Substitutions in a nanobody designed against a DUF6998 protein

The target, a DUF6998 domain-containing protein from the Parcubacteria group: MKLARKSTQSLMTAYSDILKELRRRKVVRTSNSPTGDYAELLACKKFHLKSAPPSTKSYDAKDKRGNKYQIKSRRLTVENKTQLLGVIRGLGKADFKFLIVVIFNEDYSVRYYYKMPKKVIKQYAKFSKHQNGHILNMRGQVKNDPRASIYKVNNKL

The starting nanobody (VHH): QVQLVESGGGLVQPGGSLRLSCAASGFTFSDYKMSWVRQAPGEGFEWVSSIDDEGDTGDGDSAKGRFTTSRDDAKNTLYLQMSNLQPEDTGVYYCATKLVDIDGPEWDSWGQGTQVTVSS

Here is the predicted structure of the unmutated complex.
Amino acid sequence: MKLARKSTQSLMTAYSDILKELRRRKVVRTSNSPTGDYAELLACKKFHLKSAPPSTKSYDAKDKRGNKYQIKSRRLTVENKTQLLGVIRGLGKADFKFLIVVIFNEDYSVRYYYKMPKKVIKQYAKFSKHQNGHILNMRGQVKNDPRASIYKVNNKL
Amino acid sequence: QVQLVESGGGLVQPGGSLRLSCAASGFTFSDYKMSWVRQAPGEGFEWVSSIDDEGDTGDGDSAKGRFTTSRDDAKNTLYLQMSNLQPEDTGVYYCATKLVDIDGPEWDSWGQGTQVTVSS
């Protein structure tokens, strides 16, 4: 059957399987992942957001009310189950109001979404002088703070 | 039908301990973050603690150091072990969760609550 007739989720699952086999064969070492772009697509669909123009640096998406969002993601794998997100720059002066976190299982199915206001990030994230930004670990208390809403999920497009 | 049923409340002296239970049914308990929320007389709701499906916990300011939240997924039961109880801990304790997968209240499913009274 042609790939064009497969669902987006089916294609992402197949891509994960291909990477796993290539890694088993020691051909690849976990480079060039579509994780961030896919997370943005899914988050925008689920939360009814419009992606920012490609040149935009301060936010990833907006809702209909003009609230600005950053979107971070993490794919959990057998070899790396950490939920340490990428650096959040400009937290003190950034104009975004909400963070969406997309946590993927290894097969690119969504394990969960979180949505939280910027003040929750300020409470739990640690400033890294070396990376010049804030680092948020999703393992721990932040996932259980009631201002960090969890959404269990519809993975299909 | 979704049900959350709290038990284990009662009258206790200051410094005492209680263990609350919440029996859950009507949904896949192991998939959901579960929370304890309390309401003192004449007050709003106060988040006490939560435990998620990965076993991580979060504690509100009043619970830190004194209360321990746990879950038994095989028994569909949420627990709150409370120690060193004080009169300020008096209130109705609710088991709550969010079952609806859209934007909305953090707690959309609630039990009936169990009364905890701490007095001399």

The site centres on target residues Arg139 to Asn154, which span loop, helix and strand, with Lys46, Phe47, Tyr112, Tyr114 and Lys115 nearby. Each chain is numbered sequentially, without an antibody scheme, and all substitutions are in the binder. Structures and changes in binding are computed predictions, unconfirmed by experiment. Each variant is built from and compared with the incumbent, the best design so far.

1. What do E54G and K98T do together? In CDR2, binder Glu54 forms salt bridges with target Arg111 and Lys143, hydrogen-bonds to Gln83 and rests against Arg139. In CDR3, binder Lys98 grazes target Ile150 and Tyr151. Result: Predicted binding is greatly reduced, and no reliable pose emerges. Removing an acid from basic surroundings is a plausible cause, though K98T may contribute.

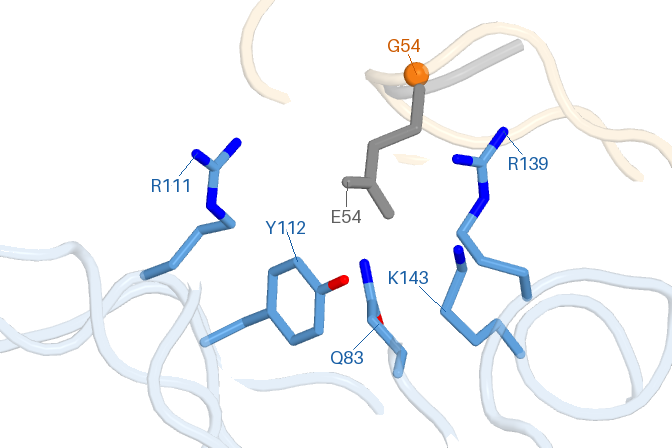
E54G laid onto the incumbent's pose, with the old side chain gray, the new residue orange and target Gln83, Arg111, Arg139 and Lys143 blue. These views use one predicted model apiece and draw its polar contacts as dashes; the discussion ignores those that don't recur across predictions.

2. How does a variant with D56S and D101V fare? Binder Asp56 (CDR2) pairs with target Arg139 and Lys143 and hydrogen-bonds to Gly140 and Asn144. Binder Asp101 (CDR3) pairs with target Lys46 and contacts Tyr151 and Lys152. Result: It is expected to be a far weaker binder and cannot be placed confidently. Both replacements are neutral, so lost charge pairing may be responsible.

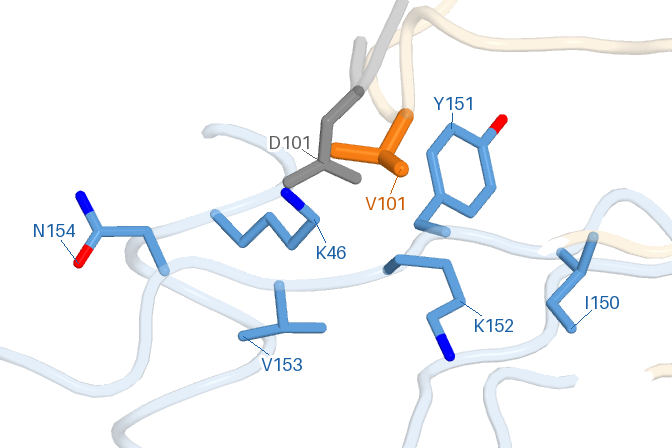
D101V laid onto the incumbent's pose, near target Lys46, Tyr151 and Lys152.

3. Do K33F and D101R help or hurt? Binder Lys33 (CDR1) hydrogen-bonds to the backbone of target Lys143 and lies against Asn144, while binder Asp101 pairs with target Lys46. Result: They are expected to hurt badly, leaving the pose uncertain. Phenylalanine's side chain cannot donate that hydrogen bond, and arginine may be repelled by the target's lysines.

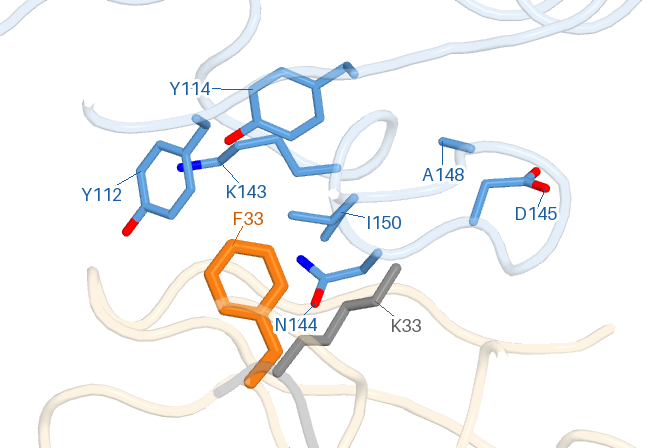
K33F with target Lys143, Asn144 and Ile150.

4. What if E54S accompanies K98T? Serine replaces the binder glutamate that bridges target Arg111 and Lys143, and threonine replaces the lysine skimming target Tyr151. Result: The variant scores far below the incumbent, with no dependable pose. Serine, like glycine, lacks glutamate's reach and charge, which may explain both results, but the variants also share K98T.

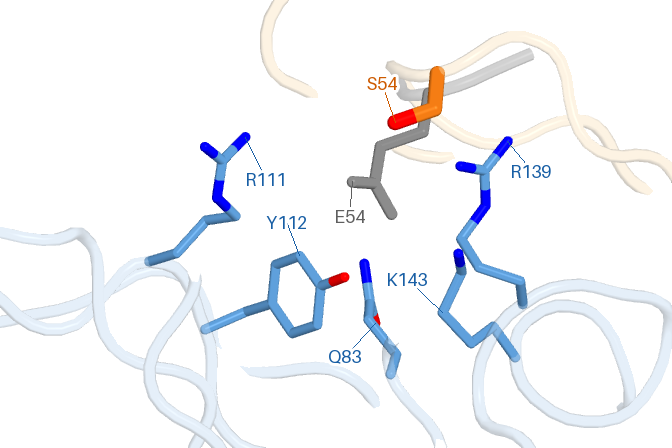
E54S laid onto the incumbent's pose, near target Gln83, Arg111 and Lys143.

5. What follows from T57S and D101W? Binder Thr57 (CDR2) only brushes target Gly140, Gln141 and Asn144, whereas binder Asp101 holds the salt bridge to target Lys46. Result: Predicted binding is essentially unchanged, and the starting design remains the incumbent. Trp101 lies against target Tyr151, Lys152 and Asn155, and its broad ring may compensate for the lost salt bridge.

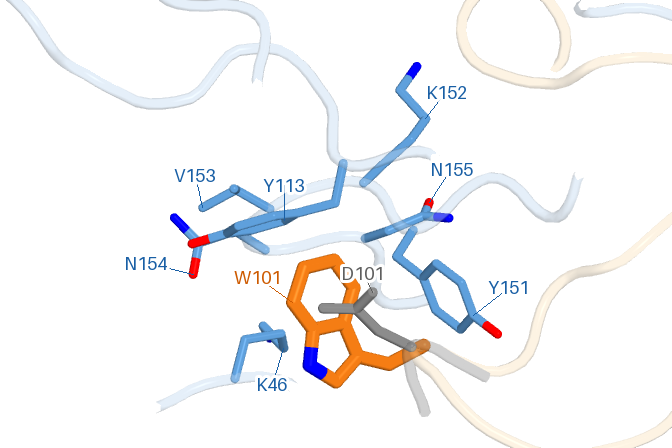
D101W with target Lys46, Tyr151, Lys152 and Asn155.

6. How do D103V and E106L in CDR3 affect binding? Binder Asp103 pairs with target Lys115 and hydrogen-bonds to Tyr151. Binder Glu106 rests on target Pro146 and hydrogen-bonds to Ser149. Result: They are predicted to impair binding severely, and no trustworthy pose remains. Hydrocarbon side chains cannot make those polar contacts, which is the likely cost.

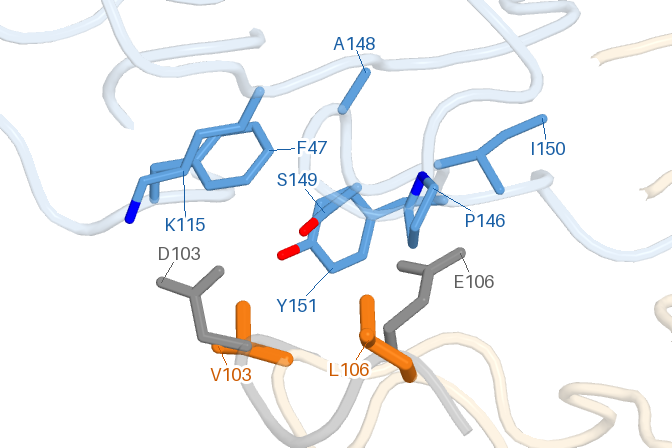
D103V and E106L with target Lys115, Pro146, Ser149 and Tyr151.

7. What happens with D56Y and D101Q? Binder Asp56 engages target Arg139, Gly140, Lys143 and Asn144, and binder Asp101 pairs with target Lys46. Result: Predicted binding is sharply reduced, without a reliable pose. Since variant 5 tolerates losing Asp101, suspicion falls on position 56, although glutamine may not compensate as tryptophan seems to.

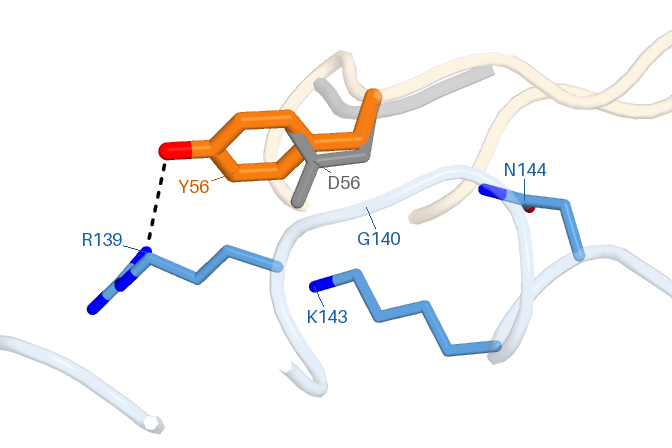
D56Y with target Arg139, Gly140, Lys143 and Asn144.

8. What is the effect of E54S with D56S? Both binder acids contact target Arg139 and form salt bridges with Lys143. Result: The variant scores far below the incumbent, and its placement is uncertain. With CDR3 untouched, this suggests that the basic patch needs at least one of these acids and that small hydroxyl groups are no substitute.

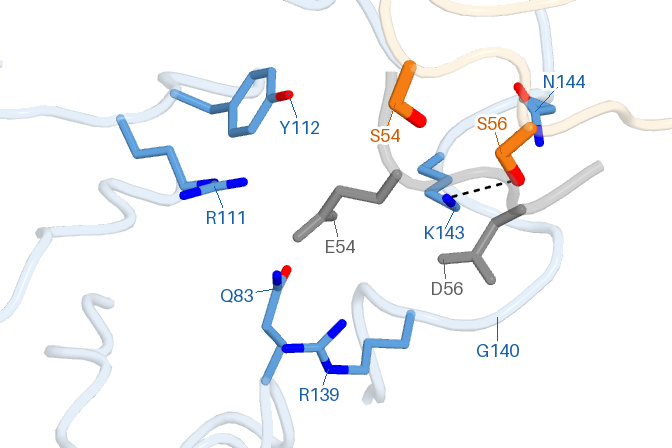
E54S and D56S with target Arg111, Arg139 and Lys143.

9. Where do D53W and I102Q leave the design? Binder Asp53 (CDR2) forms a salt bridge with target Lys152, and binder Ile102 (CDR3) grazes target Tyr151. Result: Predicted binding is improved, and both substitutions are carried forward. Trp53 nestles against target Tyr112, Tyr114, Lys143 and Ile150, while binder Gln102 stays peripheral. Binder Ile51 gains a backbone hydrogen bond to target Asn144, and binder Glu54 a salt bridge to target Arg139. Covering a largely hydrophobic patch probably outweighs the lost charge pair, though D53W is not tested alone.

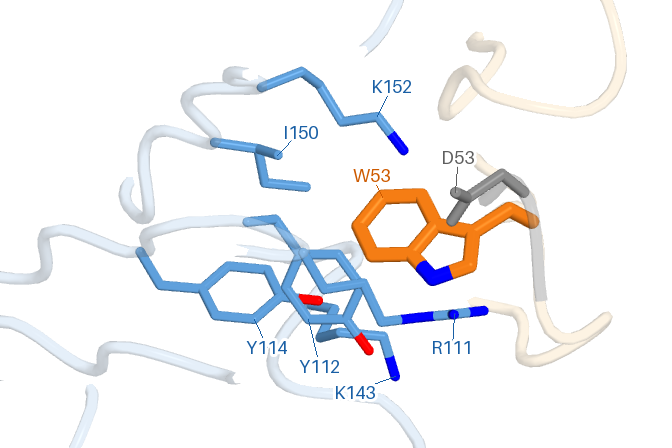
D53W with target Tyr112, Tyr114, Lys143, Ile150 and Lys152.

10. Do D59S and D103E make a difference? Binder Asp59 (CDR2) has no lasting contact with the target, and in this incumbent binder Asp103 only hydrogen-bonds to target Tyr151. Result: The pair is expected to help and joins the incumbent. Glu103 forms a salt bridge with target Lys115 and lies against Phe47 and Tyr151. Its extra methylene probably supplies useful reach, but D59S may also matter.

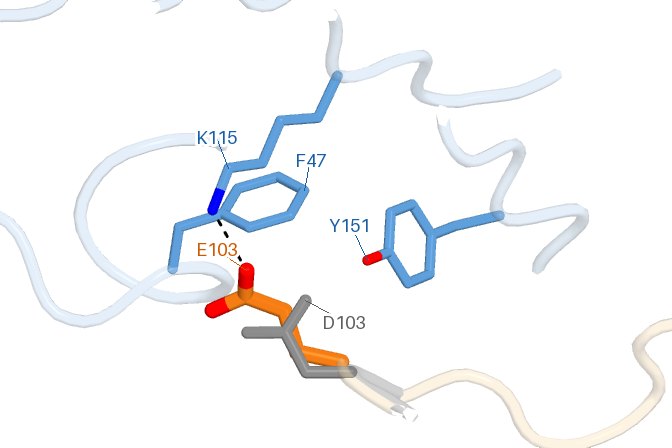
D103E with target Phe47, Lys115 and Tyr151.

11. What comes of G58L and W107F? Binder Gly58 (CDR2) scarcely meets target Asn144, and binder Trp107 (CDR3) rests on target Pro146. Result: This variant is expected to be a stronger binder and becomes the incumbent. Leu58 fits against target Gln141, Asn144 and Asp145, whereas binder Phe107 makes no persistent contact. Polar residues also offer surface for packing, and leucine's new contacts plausibly outweigh the one tryptophan made.

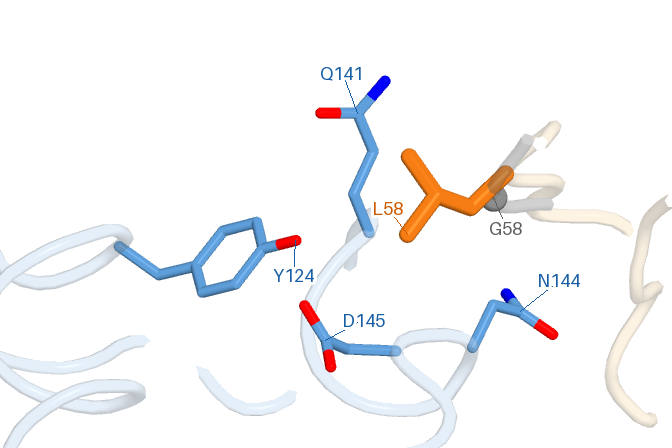
G58L with target Tyr124, Gln141, Asn144 and Asp145.

12. How does a variant with D52T and E103V compare? Binder Asp52 (CDR2) pairs with target Lys143 and hydrogen-bonds to Asn144. Binder Glu103 pairs with target Lys115 and touches Phe47 and Tyr151. Result: Predicted binding is greatly reduced, with no credible pose. Neither replacement can form a salt bridge, a likely reason. As in variant 6, valine at 103 comes with another change, so its share is unknown.

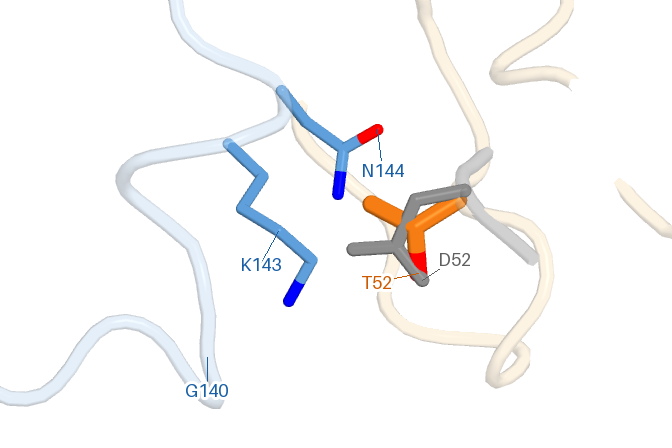
D52T laid onto the incumbent's pose, near target Gly140, Lys143 and Asn144.

13. What do E54W and V100M bring? Binder Glu54 now bridges target Arg139 and Lys143 and hydrogen-bonds to Gln83, while binder Val100 (CDR3) brushes target Tyr151. Result: They are predicted to impair binding heavily, and the pose is unresolved. Small and large neutral residues at 54 all accompany steep losses, pointing to charge more than size, although none is tested alone.

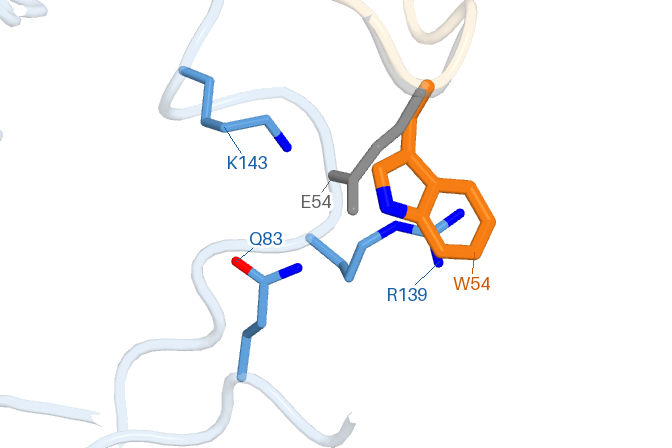
E54W laid onto the incumbent's pose, near target Gln83, Arg139 and Lys143.

14. What happens when L58G is paired with K98T? Binder Leu58 lies against target Gln141, Asn144 and Asp145, and binder Lys98 now rests on target Tyr151. Result: The variant scores far below the incumbent. Gly58 only skims the target, Thr98 has no stable contact, and binder Asp31 loses its salt bridge to target Lys152. Lost packing at either position could explain the drop.

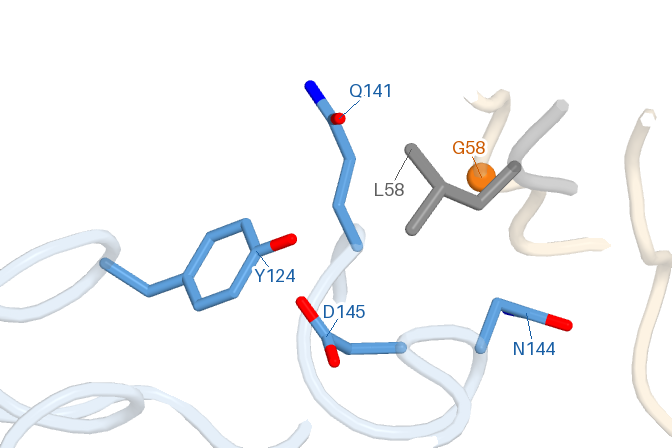
L58G with target Gln141, Asn144 and Asp145.

15. How do D31E and K33Q in CDR1 fare? Binder Asp31 pairs with target Lys152 and makes a backbone hydrogen bond to Tyr112. Binder Lys33 hydrogen-bonds to the backbone of target Lys143 and lies along Asn144 and Ile150. Result: The variant is expected to be a much weaker binder. Glu31 keeps the salt bridge, and Gln33 hydrogen-bonds to target Lys143 and Asn144. However, packing at both positions disappears, as do the bond to target Tyr112 and binder Ile51's bond to target Asn144. These losses may contribute, but do not clearly explain so large a drop.

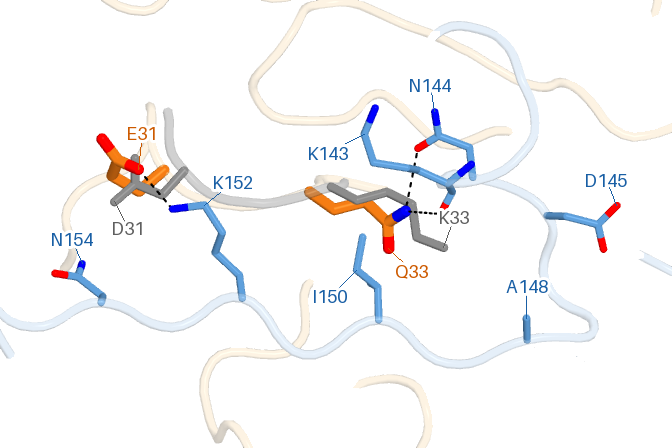
D31E and K33Q with target Lys143, Asn144, Ile150 and Lys152.

The best design overall is variant 11, which carries D53W, G58L, D59S, I102Q, D103E and W107F. It is predicted to bind far better than the start, through a confidently modelled interface.

Its sequence: QVQLVESGGGLVQPGGSLRLSCAASGFTFSDYKMSWVRQAPGEGFEWVSSIDWEGDTLSGDSAKGRFTTSRDDAKNTLYLQMSNLQPEDTGVYYCATKLVDQEGPEFDSWGQGTQVTVSS

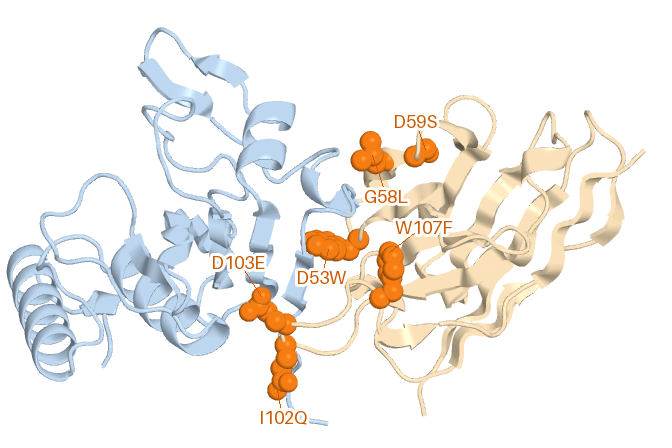
The final complex, with the target pale blue, the binder pale orange and side chains that differ from the start as orange spheres.

The predictions favor a binder that meets this target's basic residues with acids and adds packing beside them. CDR2 appears to carry the interface, with Asp52, Glu54 and Asp56 gathered around target Arg139, Lys143 and Asn144. The favored design adds a large aromatic at binder position 53 against target Tyr112, Tyr114 and Ile150, leucine at 58 against target Gln141 to Asp145, and glutamate at 103 reaching target Lys115. It retains binder Asp31, Lys33, Lys98 and Glu106, while position 101 accepts aspartate or, alongside T57S, tryptophan. Because substitutions come in pairs, these individual roles are inferences. The predictions argue against neutralizing the acids at 52, 54 and 56, against aliphatic residues at 103 and 106, and against giving up the packing at 33, 58 and 98.